Client: Which surface does my minibinder cover? The target is a transcriptional regulator from Duganella, possibly just one domain of it.

Target sequence: METTSGKGSKFLRYVQGEGKSYAALTQAVSAQRYLGQRVRFQARIKSREVSAWTGLWMRVDGRTPGSLAFYNSQDKPITGTSDWQTRSVTLDVPEEATTINFGVINAGTGQVWIDELSFEVVGKDVPVDSFQRNKLPESPTL

Starting binder, 63 residues: MSEFVQLTVNVYDPETNTPRRITVTFLKKSDDVYKFTLKTDDFPVEVSIENPEEWSVELAPLP

Here is the predicted structure of the unmutated complex.
């Protein structure tokens, strides 16, 4: 029987020690159903005494080395103790993608919880996440 | 027919950055919620997870 108690209890992760590590919880799915589309991974996330940072992450891979798209929330870190908040990662899935990886990372000591996970196609009006957008000049300098 | 479920844990060697795969095996539970503590060197990690065969755990040292 499937339980509805997954809310707030899906998984709980503790990292103890000197803060010399990170831990990540990861799921990988085929990109086939999402090719050419924009995907949002969303979850409620709670932290306790996180020494460095925690956040949601997603990586889109293809047949060649290197990622096609990646975001791990490190530029908007959750640190220390915070109550449940909604976070998301939104990336485009290019036609050459083979795999989408996603989950939560906790860098350093502390605890992170995630719950109410969703993974869905969204419209192009939802912006993609990126660490830094480097705009190219519209005209060359001569 | 397996009465067990498995969770994959990848522990990365800090000097080579290569993963060592560990398989954690549980007896199936009716609520499908599994908890374990994994000791890695000097910093144990506790995990509570539902549907462990759909997830993997990555453990790596900070740079």
């Amino acid at each position: 029987m499937e339980t509805t108690s997954g809310k707030g209890s899906k998984f709980l992760r503790y990292v103890q020690g000197e803060g010399k590590s990170y831990a990540a919880l990861t799921q990988a799915v085929s990109a086939q159903r999402y090719l050419g589309q924009r995907v949002r991974f969303q979850a409620r996330i709670k932290s306790r005494e996180v020494s460095a940072w925690t956040g949601l992450w997603m990586r889109v891979d293809g047949r060649t080395p290197g990622s096609l798209a990646f975001y791990n929330s490190q530029d908007k870190p959750i640190t220390g103790t915070s109550d449940w908040q909604t976070r998301s990662v939104t990336l485009d899935v290019p036609e050459e993608a083979t795999t989408i990886n996603f989950g939560v990372i906790n860098a350093g000591t502390g605890q992170v919880w995630i719950d109410e996970l969703s993974f869905e196609v969204v419209g192009k009006d939802v912006p993609v996440d990126s660490f830094q957008r480097n705009k190219l000049p519209e005209s060359p300098t001569l | 027919m397996s009465e067990f479920v498995q969770l994959t844990v990848n522990v990365y060697d800090p000097e080579t950055n290569t993963p060592r795969r560990i398989t954690v095996t549980f007896l199936k539970k009716s609520d499908d919620v599994y908890k374990f503590t994994l000791k890695t060197d000097d910093f144990p990690v506790e995990v509570s997870i539902e549907n462990p065969e759909e997830w993997s755990v990555e453990l790596a040292p900070l740079p």

Consultant: It covers a surface made mostly of strands. Binder strand 5 and the following loop pair with the target's backbone from Lys20 to Thr26, while binder Trp55 rests against target Leu25, Thr26, Gln27 and Leu117. Binder strand 4 reaches target Lys10 and Phe11. Every structure and effect on binding here comes from computation rather than experiment.

Client: What does the first trial, Pro61Tyr in strand 5, do?

Consultant: It is predicted to weaken binding greatly against the reference, meaning the best design so far, currently the start. Pro61 only grazes target Lys20, Ser21 and Tyr22, yet the tyrosine variant cannot be placed reliably. Proline may matter for the backbone's shape.

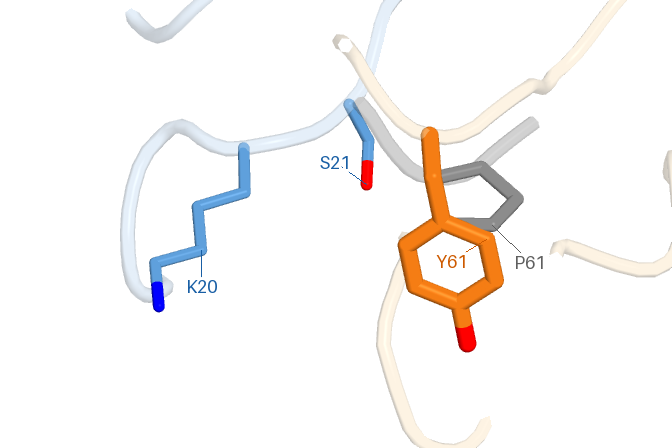
Pro61Tyr near target Lys20 and Ser21, with the old side chain gray, the new one orange and target residues blue. The close-ups each come from a single predicted structure, whose polar contacts are dashed; the discussion ignores those that don't recur across predictions.

Client: And Leu62Gln, in the adjoining loop?

Consultant: Predicted affinity falls. Glutamine keeps the backbone hydrogen bond and packing with target Lys20, but loses leucine's contact with target Ser21 and Tyr22, and the binder shifts. That patch probably prefers a nonpolar partner.

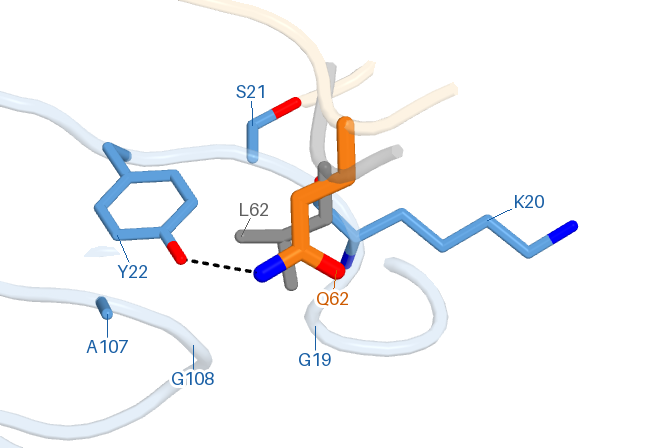
Leu62Gln with target Lys20, Ser21 and Tyr22.

Client: How does Ser56Ile in strand 5 fare?

Consultant: It brings a large predicted loss. Serine pairs with the backbone of target Thr26, whereas the variant has no dependable bound arrangement. A bulky, branched side chain may interfere with that pairing.

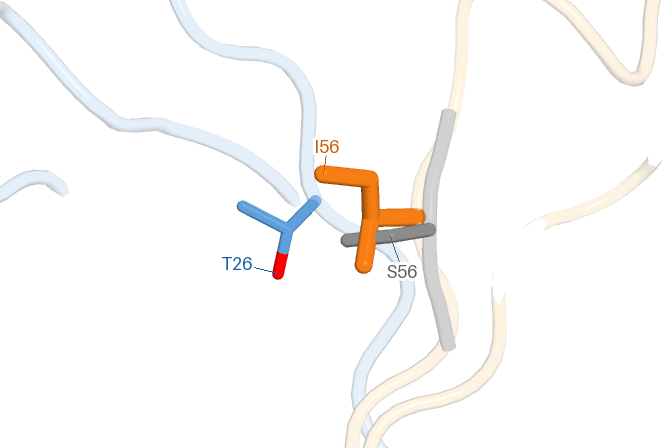
Ser56Ile beside target Thr26.

Client: What about Ser56His together with Glu50Trp in strand 4?

Consultant: The pair is predicted to bind far worse. In the reference, Glu50 forms a salt bridge with target Lys10 and Ser56 pairs with target Thr26; the variant's placement is uncertain. Lost charge or added bulk could be responsible, and neither edit can be singled out.

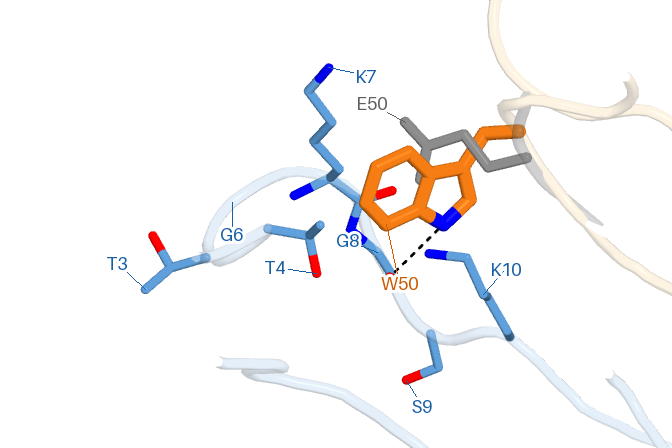
Glu50Trp with target Lys7, Ser9 and Lys10.

Client: What happens with Trp55Asn in strand 5?

Consultant: Predicted affinity drops sharply, and no trustworthy pose emerges. A small polar amide presumably cannot replace the broad ring that covers target Leu25, Thr26, Gln27 and Leu117.

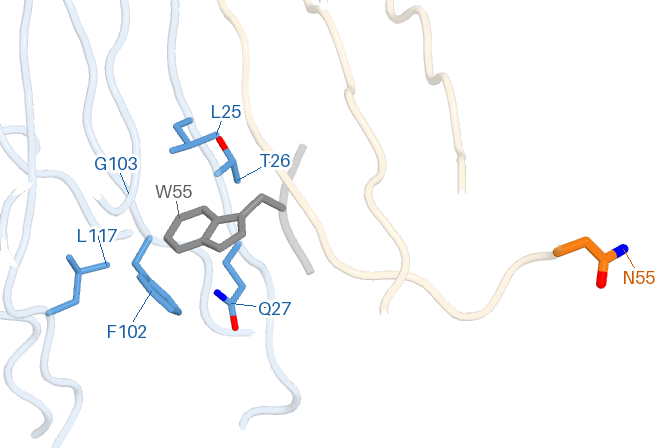
Trp55Asn overlaid on the reference pose, with target Leu25, Thr26, Gln27 and Leu117.

Client: And Pro61Met?

Consultant: This is expected to reduce affinity greatly. Proline's light touch on target Lys20 through Tyr22 gives way to an unresolved binding mode. Since flexible methionine and aromatic tyrosine fare alike, proline's backbone constraint looks like the useful feature.

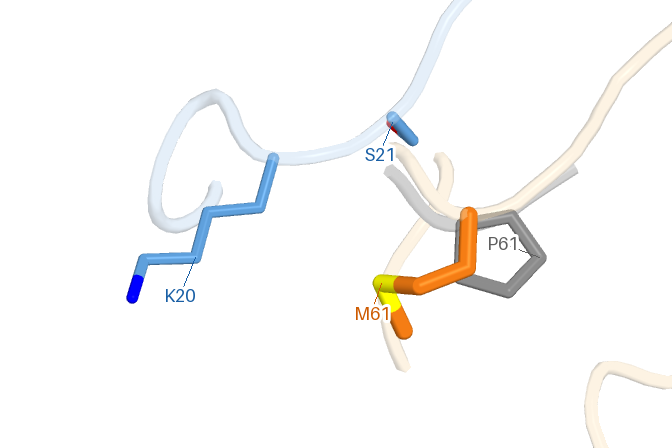
Pro61Met near target Lys20 and Ser21.

Client: What does the loop edit Asp42His do?

Consultant: Predicted binding is about the same, so the reference stays. Neither residue makes a lasting contact with the target, which may explain why removing the negative charge matters little.

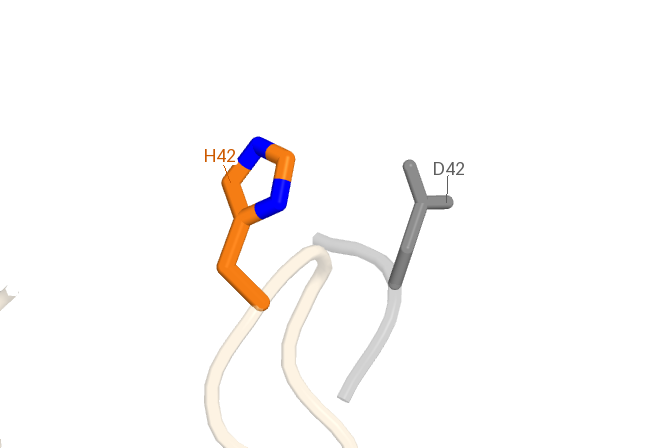
Asp42His, with no target residue close enough to draw.

Client: How about Trp55Tyr with Ala60Ile, both in strand 5?

Consultant: Together they are predicted to weaken binding severely. Trp55 normally covers the patch around target Leu25, and Ala60 pairs with and lies against target Tyr22. The variant has no reliable placement. A smaller ring might cover too little, or isoleucine might crowd its site.

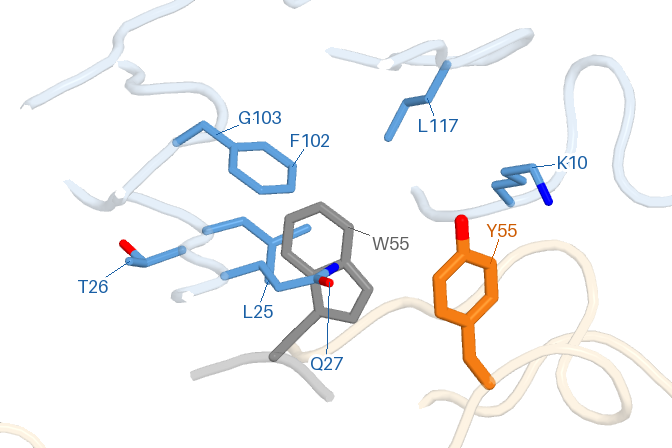
Trp55Tyr overlaid on the reference pose, with target Leu25, Gln27, Phe102 and Leu117.

Client: What about Val45Tyr in strand 4 with Glu58Thr in strand 5?

Consultant: Predicted affinity rises, and both edits enter the reference. Valine merely brushes target Arg13 and Tyr14. Tyrosine lies against both, reaches target Ser21, Tyr22 and Ala23, and hydrogen bonds to Ser21 and the backbone of Ser21 and Tyr22. Thr58 keeps the backbone bond to target Ala24 but loses glutamate's packing there, while binder Lys35 gains contact with target Phe11. A ring that fills space and anchors its hydroxyl is a plausible explanation, though the trial does not separate the edits.

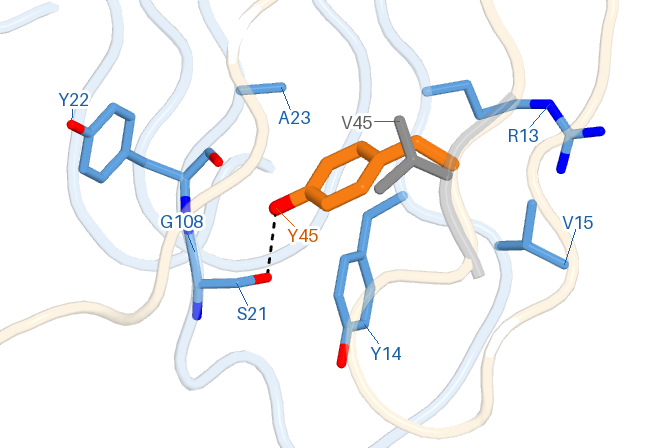
Val45Tyr among target Arg13, Tyr14, Ser21, Tyr22 and Ala23.

Client: How does Ser48Ile in strand 4 compare with that reference?

Consultant: It is predicted to bind much worse. Both residues pair with and touch target Phe11. Elsewhere, binder Lys35 loses Phe11 and binder Trp55 loses target Phe102, while binder Tyr45 gains a hydrogen bond to target Gly108. Crowding is possible, but these contacts do not explain so large a loss.

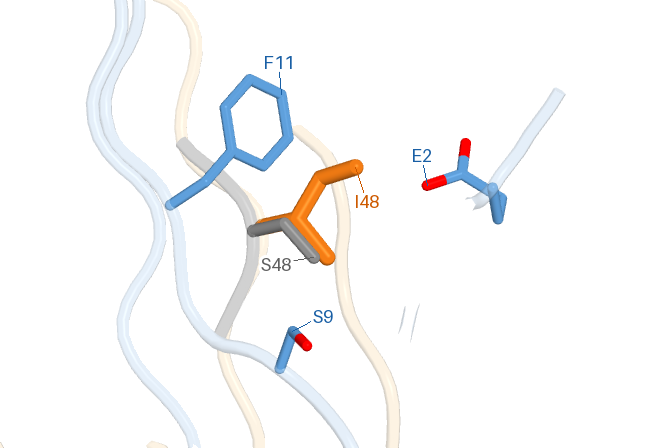
Ser48Ile with target Glu2, Ser9 and Phe11.

Client: And Ile49Gln in strand 4, combined with Trp55Phe?

Consultant: The predicted loss is large, and the variant's position is uncertain. In the reference, Ile49 skims target Lys10 and Leu25, both of which Trp55 also contacts. Adding polarity while shrinking the ring may undermine a shared nonpolar patch, although either edit could dominate.

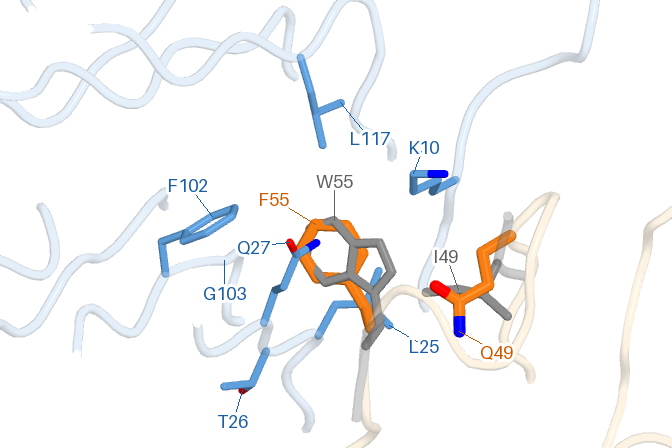
Trp55Phe and Ile49Gln with target Lys10, Leu25, Phe102 and Leu117.

Client: What does Ile49Tyr do alone?

Consultant: Predicted affinity falls steeply. Tyrosine sits more fully against target Lys10 and Leu25, while binder Tyr45 loses packing with target Ser21 and gains a bond to the backbone of target Gly108. The contacts give no clear cause; perhaps the ring is too big to fit comfortably.

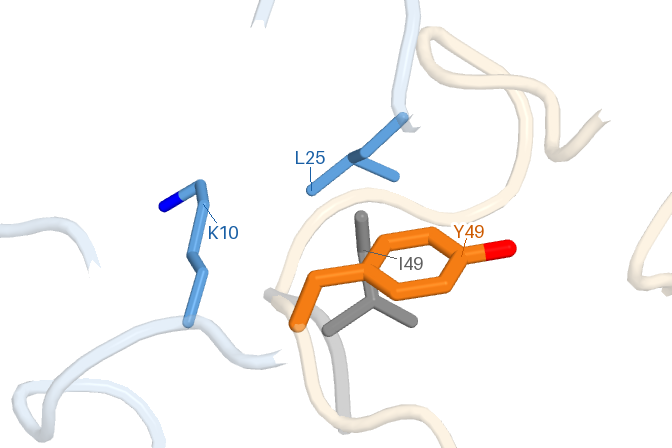
Ile49Tyr beside target Lys10 and Leu25.

Client: How about Phe43Tyr in a loop with Glu46Ile in strand 4?

Consultant: Predicted affinity is essentially unchanged, and neither edit is kept. Either ring touches target Ser21. Ile46 retains the backbone bond to target Arg13 and packing with it and Phe11, but trades the Arg13 salt bridge for contact with target Val15. Binder Pro44 and Tyr45 also lose some packing, so gains and losses may cancel.

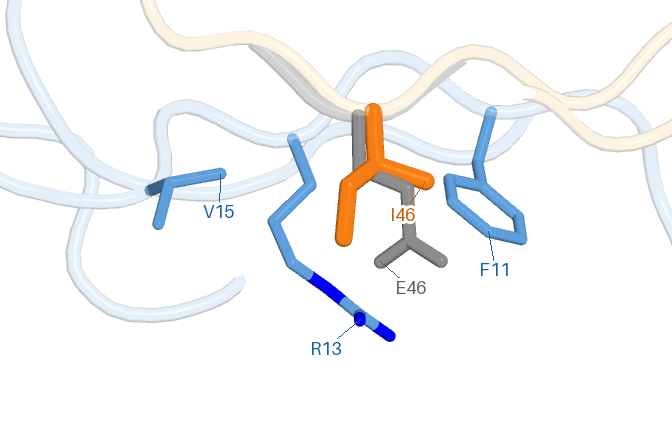
Glu46Ile with target Phe11, Arg13 and Val15.

Client: And the loop edit Glu54Asp?

Consultant: Expected binding stays level, and the reference stands. Both acids hardly reach target Thr26 and Gln27, so their length probably matters little. Binder Glu50 picks up target Ser9, while binder Trp55 loses target Phe102.

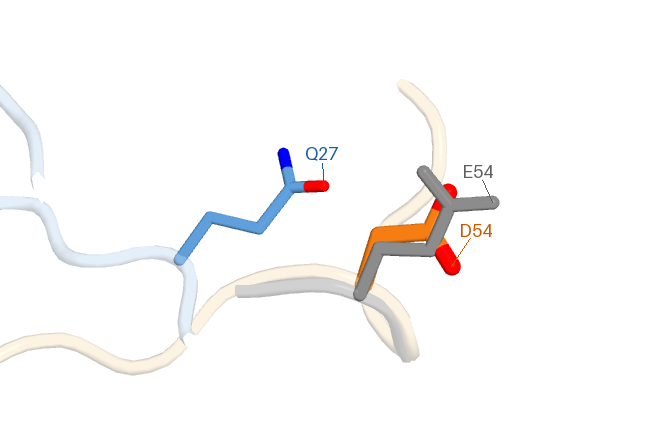
Glu54Asp near target Gln27.

Client: What happens with Pro44Thr in strand 4?

Consultant: It is predicted to strengthen binding and joins the reference. Proline lies against target Tyr14 and Gln16 and bonds to the backbone of target Val15. Threonine rests on Val15 and makes backbone bonds with both Val15 and Gln16. It has the backbone NH that proline lacks, which probably extends the strand pairing. Further along, binder Val33 and Glu50 gain contacts with target Ser9, and Glu50 adds a salt bridge to target Lys7, although binder Trp55 loses target Phe102.

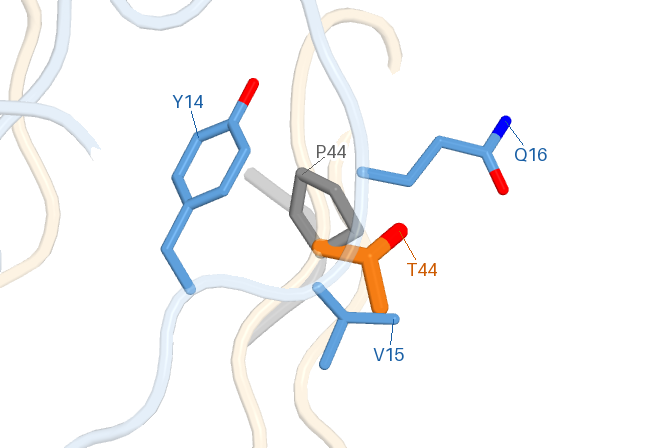
Pro44Thr with target Tyr14, Val15 and Gln16.

Client: On that background, what about Phe26Leu in strand 2 with Glu54Asp?

Consultant: There is no appreciable predicted change, so neither is carried forward. Binder position 26 has no consistent target contact with either side chain, and position 54 remains at the fringe of target Thr26 and Gln27.

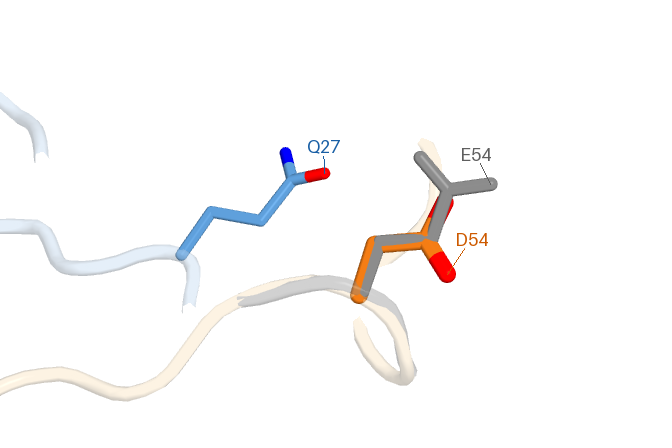
Glu54Asp beside target Gln27.

Client: How does Ser48Gly fare?

Consultant: It is predicted to bind about equally well, and serine stays. Glycine preserves the backbone bond to target Phe11, but gives up packing there and a hydrogen bond to target Ser9. Binder Val33, Ile49 and Glu50 also shed contacts. Set beside Ser48Ile, this suggests that the position needs backbone pairing and a small residue more than it needs a hydroxyl.

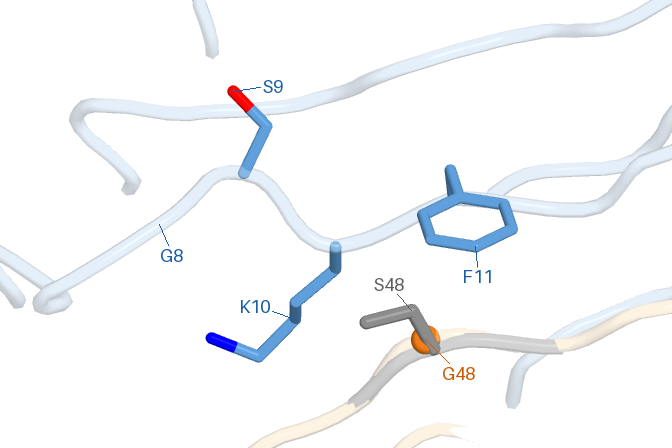
Ser48Gly with target Gly8, Ser9, Lys10 and Phe11.

Client: What about Glu50Pro?

Consultant: That is expected to reduce affinity. Glutamate's salt bridges to target Lys7 and Lys10 and its contacts with target Ser9 disappear, leaving proline against Lys10 alone. Binder Val33 and Ser48 lose Ser9 too. This basic patch likely favors an acid, and proline may also distort the strand.

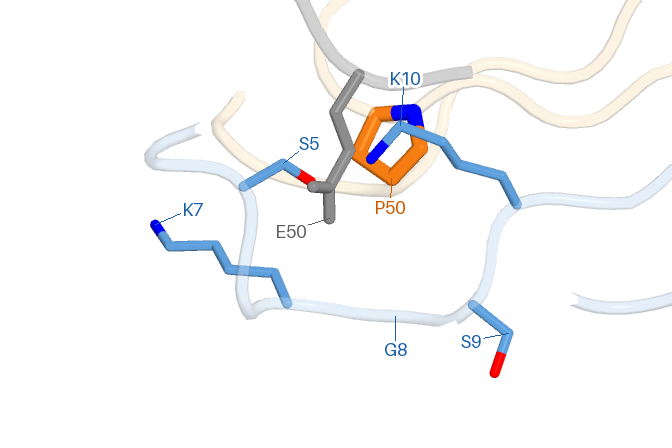
Glu50Pro with target Lys7, Ser9 and Lys10.

Client: And Lys35Arg in strand 3?

Consultant: Predicted affinity holds steady, so lysine remains. Both long, positive side chains lean on target Phe11, apparently interchangeably. Binder Glu50 loses its bridge to target Lys7, suggesting that this particular bridge is dispensable.

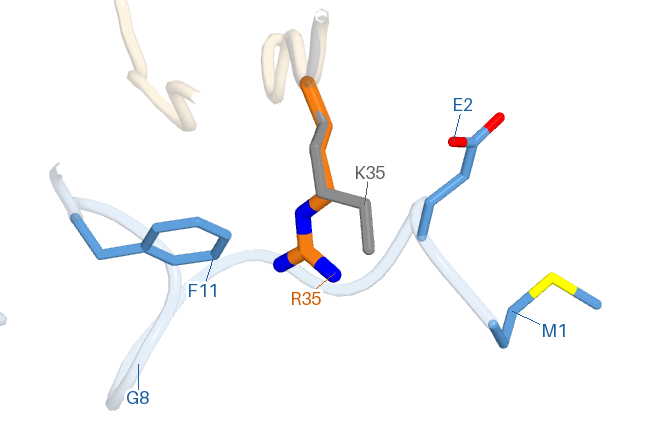
Lys35Arg with target Met1, Glu2, Gly8 and Phe11.

Client: Which design is best overall?

Consultant: The one carrying Pro44Thr, Val45Tyr and Glu58Thr. It is predicted to bind far better than the start, and its interface is modelled with confidence.

Final binder: MSEFVQLTVNVYDPETNTPRRITVTFLKKSDDVYKFTLKTDDFTYEVSIENPEEWSVTLAPLP

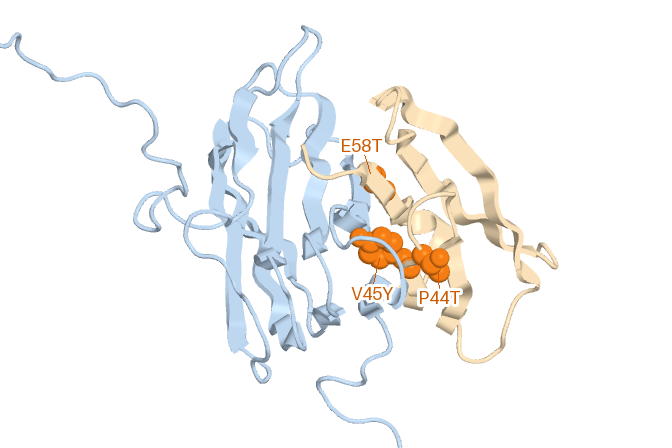
The whole final complex, with the target pale blue, the binder pale orange and side chains that differ from the start as orange spheres.

Client: So what does this target want from a binder?

Consultant: The predictions favor backbone pairing along two binder strands: strand 4 with target Phe11 through Gln16, and strand 5 and its following loop with target Lys20 through Thr26. On strand 4, they favor threonine over proline at 44, a small residue at 48 and an acid at 50 facing target Lys10. Tyrosine at 45 spans both target stretches, though its predicted benefit is seen only alongside Thr58. On the other side, they favor tryptophan at 55 over target Leu25 and Leu117, proline at 61 and nonpolar leucine at 62 against target Tyr22.

They argue against bulk at binder positions 48 and 56, tyrosine in place of Ile49, proline at 50 and glutamine at 62. Every variant that replaces Trp55 shows a large predicted loss, although the aromatic replacements come with other edits. Binder positions 26, 35, 42, 43, 46 and 54 appear to tolerate the edits tried, with no predicted gain.